Mutations in a minibinder against a Dabb family protein

The target was a Dabb family protein from Rubrobacter marinus.

Target sequence: MPRIVAGLERRGPRPRRAPLEGKALIDHLVLFTVKEDASAEDVQDMLEGLRALRNKVPSVIDLSVGENFSERGGPFTHGLFARFQTPDDLQAYLKHPEHRAAADKLNTFADPNRIVVDYDHGL

Starting minibinder sequence: MSERSRREELIAAAIALLASLLRVHPNAQVTVPAGLAEEVVSRIRRNGLRVEGIEAFKDSDGRPWATIYVRRRRSR

The two are predicted to dock like this:
């Protein structure tokens, strides 16, 4: 069962999103909180695995992850940013075996309460 | 920190981020734990943003999530 698209129903493309062909970049943001009891070594390994996705997953245009130093950062200790050409490229990333391996480490060393935001640059 | 306080912090952060992004971008989607979706939808609307849809799903551990599709209102 595809997890990322396996909701109750996946609606097709939004009707007015597509007018900007060739300019529809998708940004993917994840804000998360590393568990207080995770060792520095484990956290570093997790972050390195996430950073490596930049080169291991062909659909990724760019990716970074790092510590949140914002005064307005809320409870989140870290953020991940990734960029894709199309929504299909984001889905390919989310389904990629290397992503699953990195996400498993994230699920181990970070609080499960996190937020994911995706937005469309094309408009 | 209480569970309710953690929920409120997550919701507030999601709303602040969406509001900031949607000042520049025409639409976005946010994915939160499914139990928070109703509150997040209510807060999105209270902040003058438009909810276009909601999609529920479960992750590989069986944990329930909801993706909320959001559009900026046209400025007046």
């Amino acid at each position: 069962m595809p997890r990322i698209v396996a909701g109750l129903e996946r609606r097709g493309p939004r009707p007015r999103r597509a007018p900007l062909e060739g300019k529809a970049l998708i940004d993917h943001l994840v804000l998360f909180t590393v568990k207080e009891d995770a060792s520095a070594e484990d956290v570093q390994d997790m972050l390195e695995g996430l950073r490596a996705l930049r080169n291991k997953v062909p659909s990724v245009i760019d990716l970074s992850v790092g510590e949140n130093f914002s005064e307005r950062g809320g409870p989140f200790t870290h953020g991940l940013f990734a960029r894709f050409q199309t929504p299909d490229d984001l889905q390919a990333y989310l389904k990629h075996p290397e992503h699953r391996a990195a996400a498993d480490k994230l699920n181990t060393f970070a609080d499960p309460n996190r937020i994911v935001v995706d937005y469309d640059h094309g408009l | 920190m209480s569970e309710r306080s953690r929920r409120e912090e997550l919701i507030a952060a999601a709303i602040a981020l969406l509001a900031s992004l949607l000042r520049v971008h025409p639409n976005a989607q946010v994915t939160v734990p499914a139990g928070l979706a109703e509150e997040v939808v209510s807060r999105i609307r209270r902040n003058g943003l438009r909810v276009e849809g909601i999609e529920a799903f479960k992750d590989s551990d069986g944990r329930p999530w909801a993706t909320i599709y959001v559009r900026r209102r046209r400025s007046r």

All structures and binding effects described here were computed, and none was measured.

The first variant, Glu3→Ser, was predicted to be affinity-neutral. Glu3, in the binder's first helix, had only grazed target Asn113, and serine made no lasting contact. The pose shifted, with binder Leu17 moving from target Val117 to Leu31. The starting design remained the baseline.

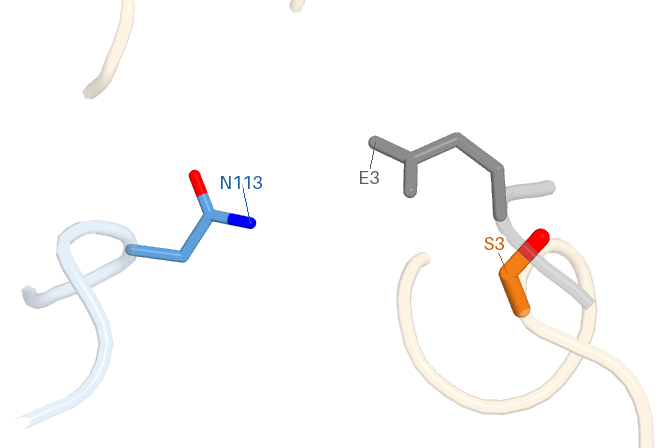
Glu3→Ser near target Asn113, with the old side chain in gray, the new one in orange and target residues in blue. Here and below, any dashes link polar atoms that lie close in one sampled model; a bond that most other predictions lack is treated as absent in the text.

Relative to the baseline, Glu52→Ile with Asp59→Ser made the modelled interaction neither stronger nor weaker. These acidic residues of the binder's second strand had only brushed target Arg14 and Arg3, respectively. The pose shifted and neither replacement held a contact, so the charges seemed to contribute little. Neither mutation was kept.

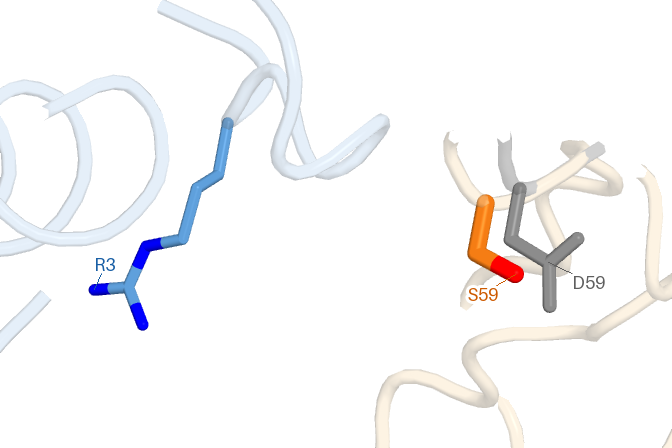
Asp59→Ser near target Arg3.

The predicted effect of Leu10→Met on binding was positive. From the binder's first helix, leucine had rested against target Asn113 and Ile115. Methionine kept those contacts and also reached Pro75 and Phe76, probably because its longer, flexible side chain could extend to these nonpolar loop residues. This variant became the baseline.

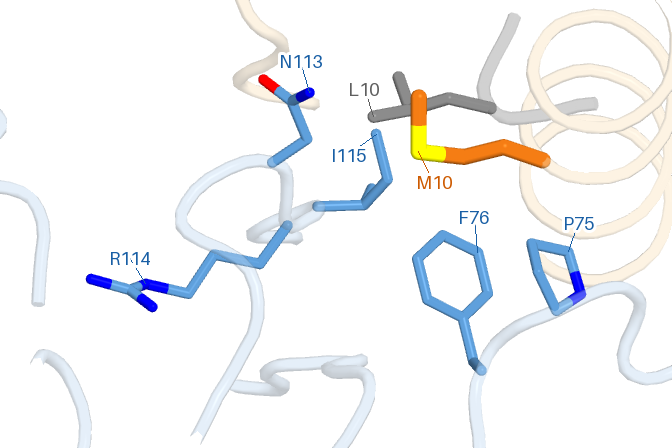
Leu10→Met among target Pro75, Phe76, Asn113 and Ile115.

With Arg6→Asn, computed binding stayed put. Arg6, on the same helix, had lain against target Pro75 and formed a salt bridge with Asp111, whereas the short, neutral asparagine only skimmed Pro75. A new backbone hydrogen bond between binder Lys58 and target Arg3 may have offset the loss, or the salt bridge may have been worth little. Arg6 was retained.

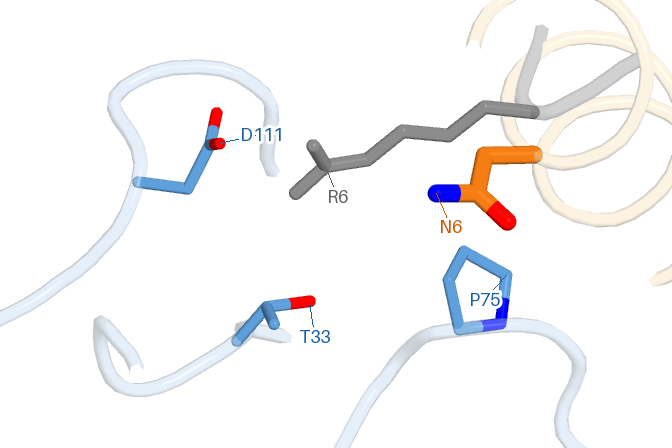
Arg6→Asn beside target Pro75 and Asp111.

His25→Lys was an affinity-enhancing change in the prediction. In the loop after the binder's first helix, histidine had sat against target Tyr119 and His121. Lysine preserved this packing and added a hydrogen bond to the His121 backbone, while neighboring binder Pro26 settled against target Leu123. A long side chain ending in a hydrogen-bond donor apparently suited the target's C-terminal tail. That seemed to outweigh losses elsewhere: binder Met10 left target Ile115, binder Leu17 left target Leu29, and binder Gln29 lost a side-chain hydrogen bond to target Asp118. Lys25 joined Met10 in the baseline.

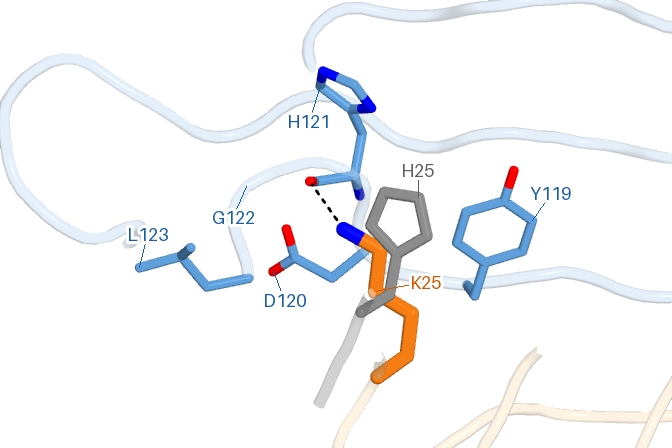
His25→Lys alongside target Tyr119, His121 and Leu123.

Leu21→His made the predicted interaction far weaker than the baseline's. Leucine, late in the binder's first helix, had packed against target Tyr119. The variant could not be placed reliably on the target, so its contacts were unknown, but a polar, rigid ring may have been a poor substitute for an aliphatic side chain here. Leu21 stayed.

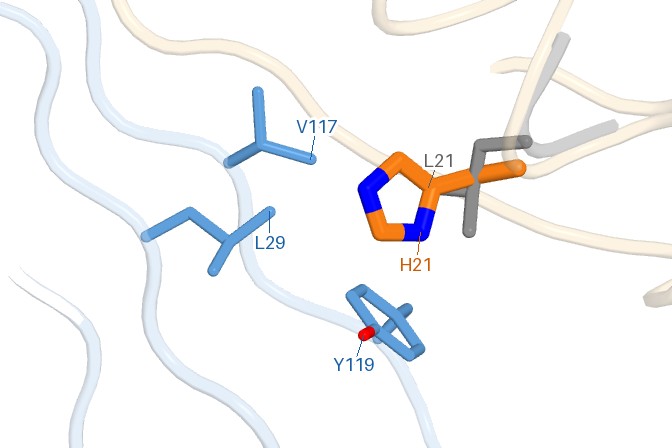
Leu21→His, laid onto the earlier design's pose, near target Leu29, Val117 and Tyr119.

The computed effect of Val24→Leu with Trp65→Ile was negative. Val24, at the end of the binder's first helix, had made slight contact with target Leu123, and Trp65, in the third strand, had lain against target Arg114. Neither replacement held a contact, the pose moved, and binder Pro26 came away from Leu123. Losing a broad aromatic face against arginine was a plausible cost, though the mutations were not tested separately. Both were dropped.

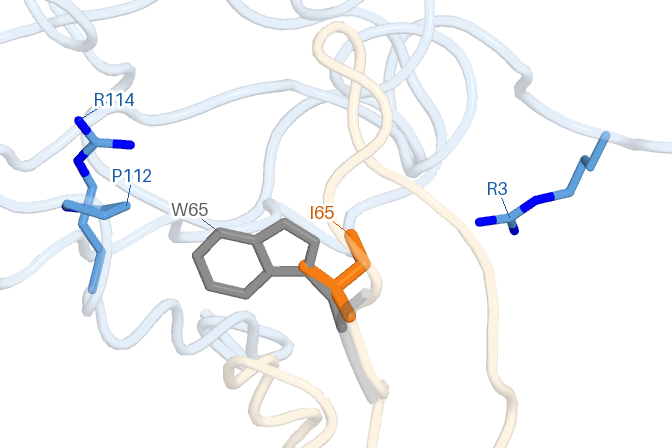
Trp65→Ile near target Arg3, Pro112 and Arg114.

For Glu9→Tyr with Phe57→Val, predicted binding went down sharply. Glu9, in the binder's first helix, had lightly touched target Gly74 and Pro75, while Phe57, in the second strand, had covered target Val5. No dependable complex emerged. Tyrosine might have crowded the loop, or valine might have removed useful hydrophobic surface. The baseline was unchanged.

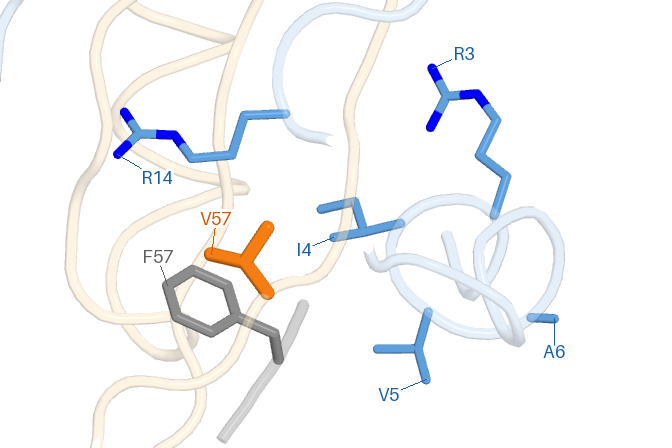
Phe57→Val near target Arg3, Ile4 and Val5.

Leu21→Phe was predicted to be strongly affinity-reducing. As with histidine, replacing the leucine that met target Tyr119 left no trustworthy pose. Since phenylalanine is hydrophobic, polarity alone could not explain both results. The site more likely favored leucine's size and branched shape over a flat ring, and leucine was again retained.

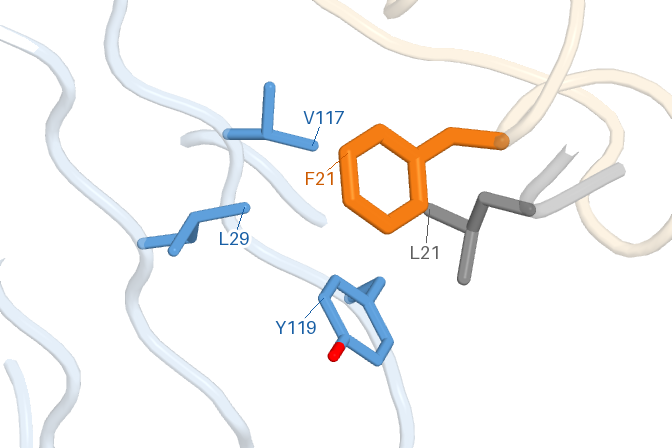
Leu21→Phe near target Leu29, Val117 and Tyr119.

Against the baseline, Ala13→Gln with Ala28→Glu made the modelled interaction much weaker. Ala13, in the binder's first helix, had fitted against target Gly73 and Phe76. Ala28, in the first strand, had lain at the edge of contact with target Val117, Asp118 and Tyr119. The variant's placement was uncertain. Glutamine may have lacked room, or glutamate may have been repelled by Asp118, and both alanines were kept.

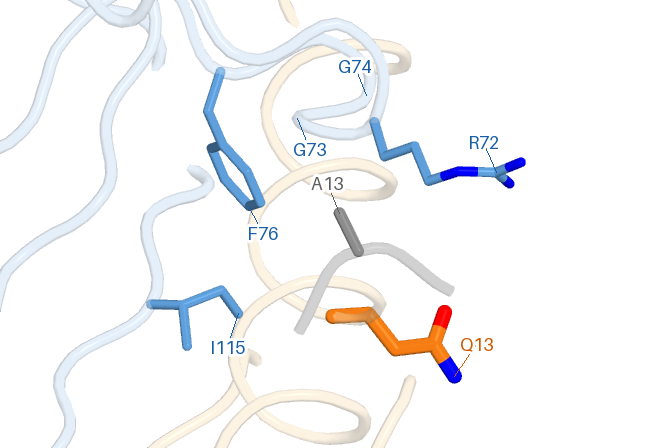
Ala13→Gln, laid onto the earlier design's pose, near target Gly73, Gly74 and Phe76.

The expected effect of Ala13→Gly with Pro33→Ser on binding was negative. Lacking alanine's methyl group, glycine only brushed target Gly74 and Phe76. Pro33, in the binder's first strand, had rested on target Asn113, which serine scarcely reached. Binder Glu9 gained packing with target Pro75, but binder Arg6 lost its packing there and binder Arg63 left target Pro112. Looser contact at either site, or a more flexible backbone, could have explained the decline. The pair was not kept.

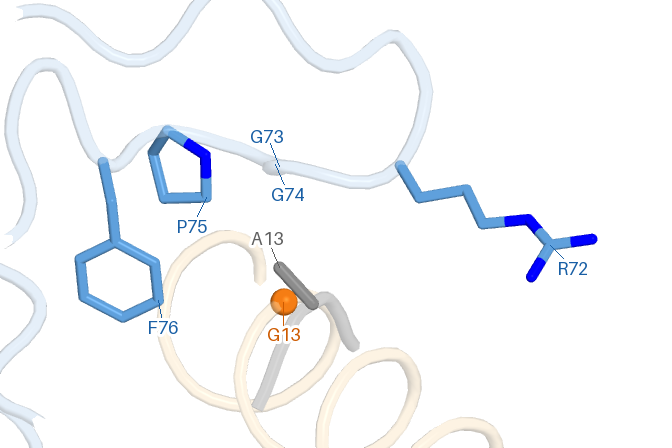
Ala13→Gly beside target Gly73, Gly74 and Phe76.

With Glu9→Lys and Gln29→Pro, computed binding fell steeply. Binder Glu9 had been only marginally in touch with target Gly74 and Pro75, but Gln29 had joined the binder's first strand to target Asp118 by a backbone hydrogen bond. The variant had no credible pose. Proline lacks an amide hydrogen and distorts strands, so it may have broken the pairing, although the charge reversal could also have contributed. Both mutations were discarded.

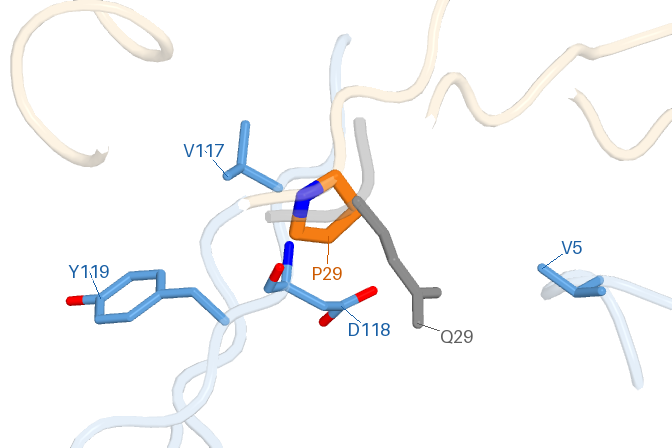
Gln29→Pro, laid onto the earlier design's pose, near target Val117, Asp118 and Tyr119.

Ser60→Ile came out as affinity-neutral in the calculation. Neither residue at this binder loop position held a contact with the target, so the added hydrophobic surface apparently found no partner. Ser60 remained.

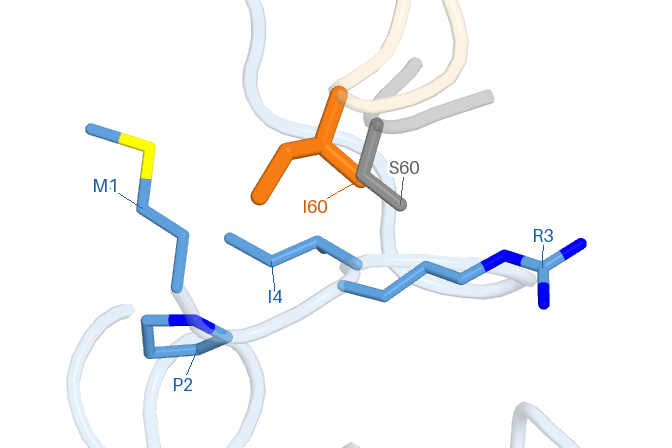
Ser60→Ile near target Met1, Pro2, Arg3 and Ile4.

Ile54→Ser left the predicted interaction about as strong as the baseline's. This position in the binder's second strand did not consistently engage the target with either side chain. Binder Gln29 gained packing against target Asp118, with no evident benefit, and the mutation was not carried forward.

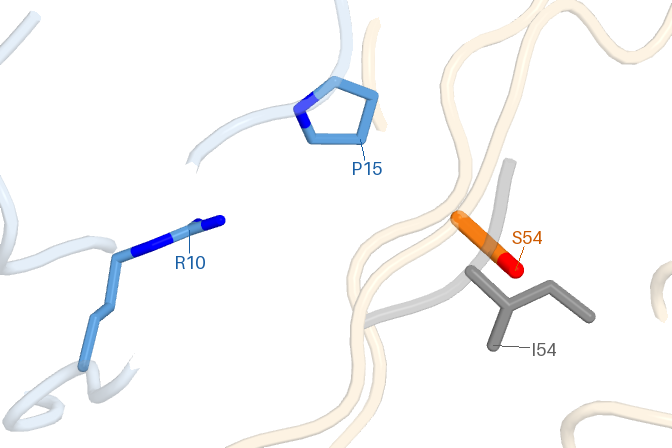
Ile54→Ser near target Arg10 and Pro15.

The modelled effect of Gln29→Asn with Leu36→Trp was positive. Asn29 preserved the binder's backbone hydrogen bond to target Asp118. Leu36, in the binder's second helix, had made no lasting contact, whereas the larger tryptophan reached target Asn113 and Ile115. Binder Met10 gave up Asn113, and binder Glu9 packed against target Pro75. The indole's new packing was a likely source of the gain, but neither mutation was tried alone. Both entered the baseline.

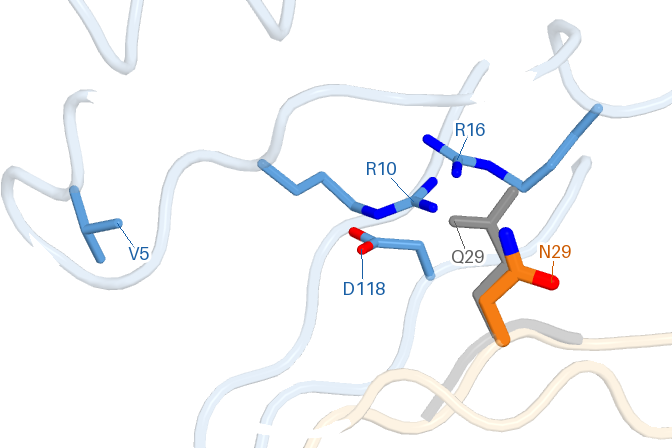
Gln29→Asn near target Val5, Arg10 and Asp118.

For Ala28→Lys, predicted binding went down by a large margin. Where alanine in the binder's first strand had only skirted target Val117, Asp118 and Tyr119, lysine pressed against Val117 and Tyr119, and binder Val30 gained contact with target Ile115. However, binder Lys25 lost its packing with target Tyr119 and His121, and binder Pro26 lost target Leu123. The long side chain seemed to displace the neighboring loop. The earlier variant containing Glu28 had also fared badly, consistent with a limit on size whatever the charge. Ala28 was retained.

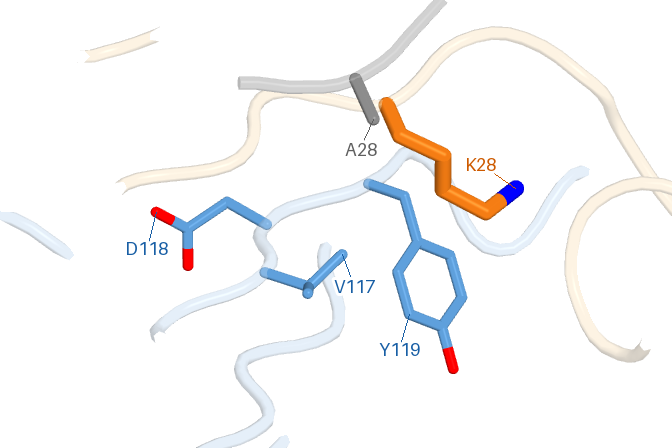
Ala28→Lys beside target Val117, Asp118 and Tyr119.

The best design carried Leu10→Met, His25→Lys, Gln29→Asn and Leu36→Trp. Its interface was modelled with confidence, and it was predicted to bind far better than the starting design.

Final sequence: MSERSRREEMIAAAIALLASLLRVKPNANVTVPAGWAEEVVSRIRRNGLRVEGIEAFKDSDGRPWATIYVRRRRSR

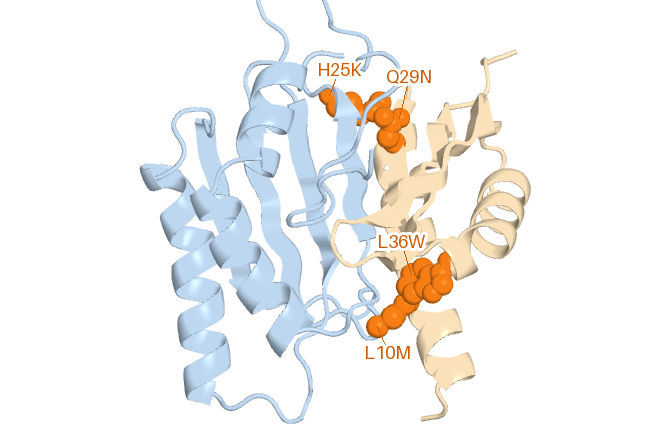
The final complex, with the target in pale blue, the binder in pale orange and side chains that differ from the start as orange spheres.

Overall, the predictions favored a binder that paired with the target's Ile115–Asp120 strand and packed against both ends of it. Binder Asn29 and Thr31 supplied backbone hydrogen bonds to target Asp118 and Val116, while nonpolar Val30, Val32 and Ala14 covered target Val117 and Ile115. At one end, the preferred binder residues were a flexible methionine at 10 against target Pro75 and Phe76, a small alanine at 13 against Gly73 and Phe76, and probably a large aromatic at 36 over Asn113 and Ile115. At the other end, they were leucine at 21 against target Tyr119, lysine at 25 reaching the His121 backbone, and a compact alanine at 28 that left Pro26 resting on Leu123.

The predictions argued most clearly against histidine or phenylalanine at binder position 21 and a long side chain at 28. Less certainly, because the evidence came from paired mutations, they disfavored proline in the pairing strand at 29 and the replacement of binder Ala13, Pro33, Phe57 or Trp65. The mutations tried at binder positions 3, 6, 52, 54, 59 and 60 made little predicted difference.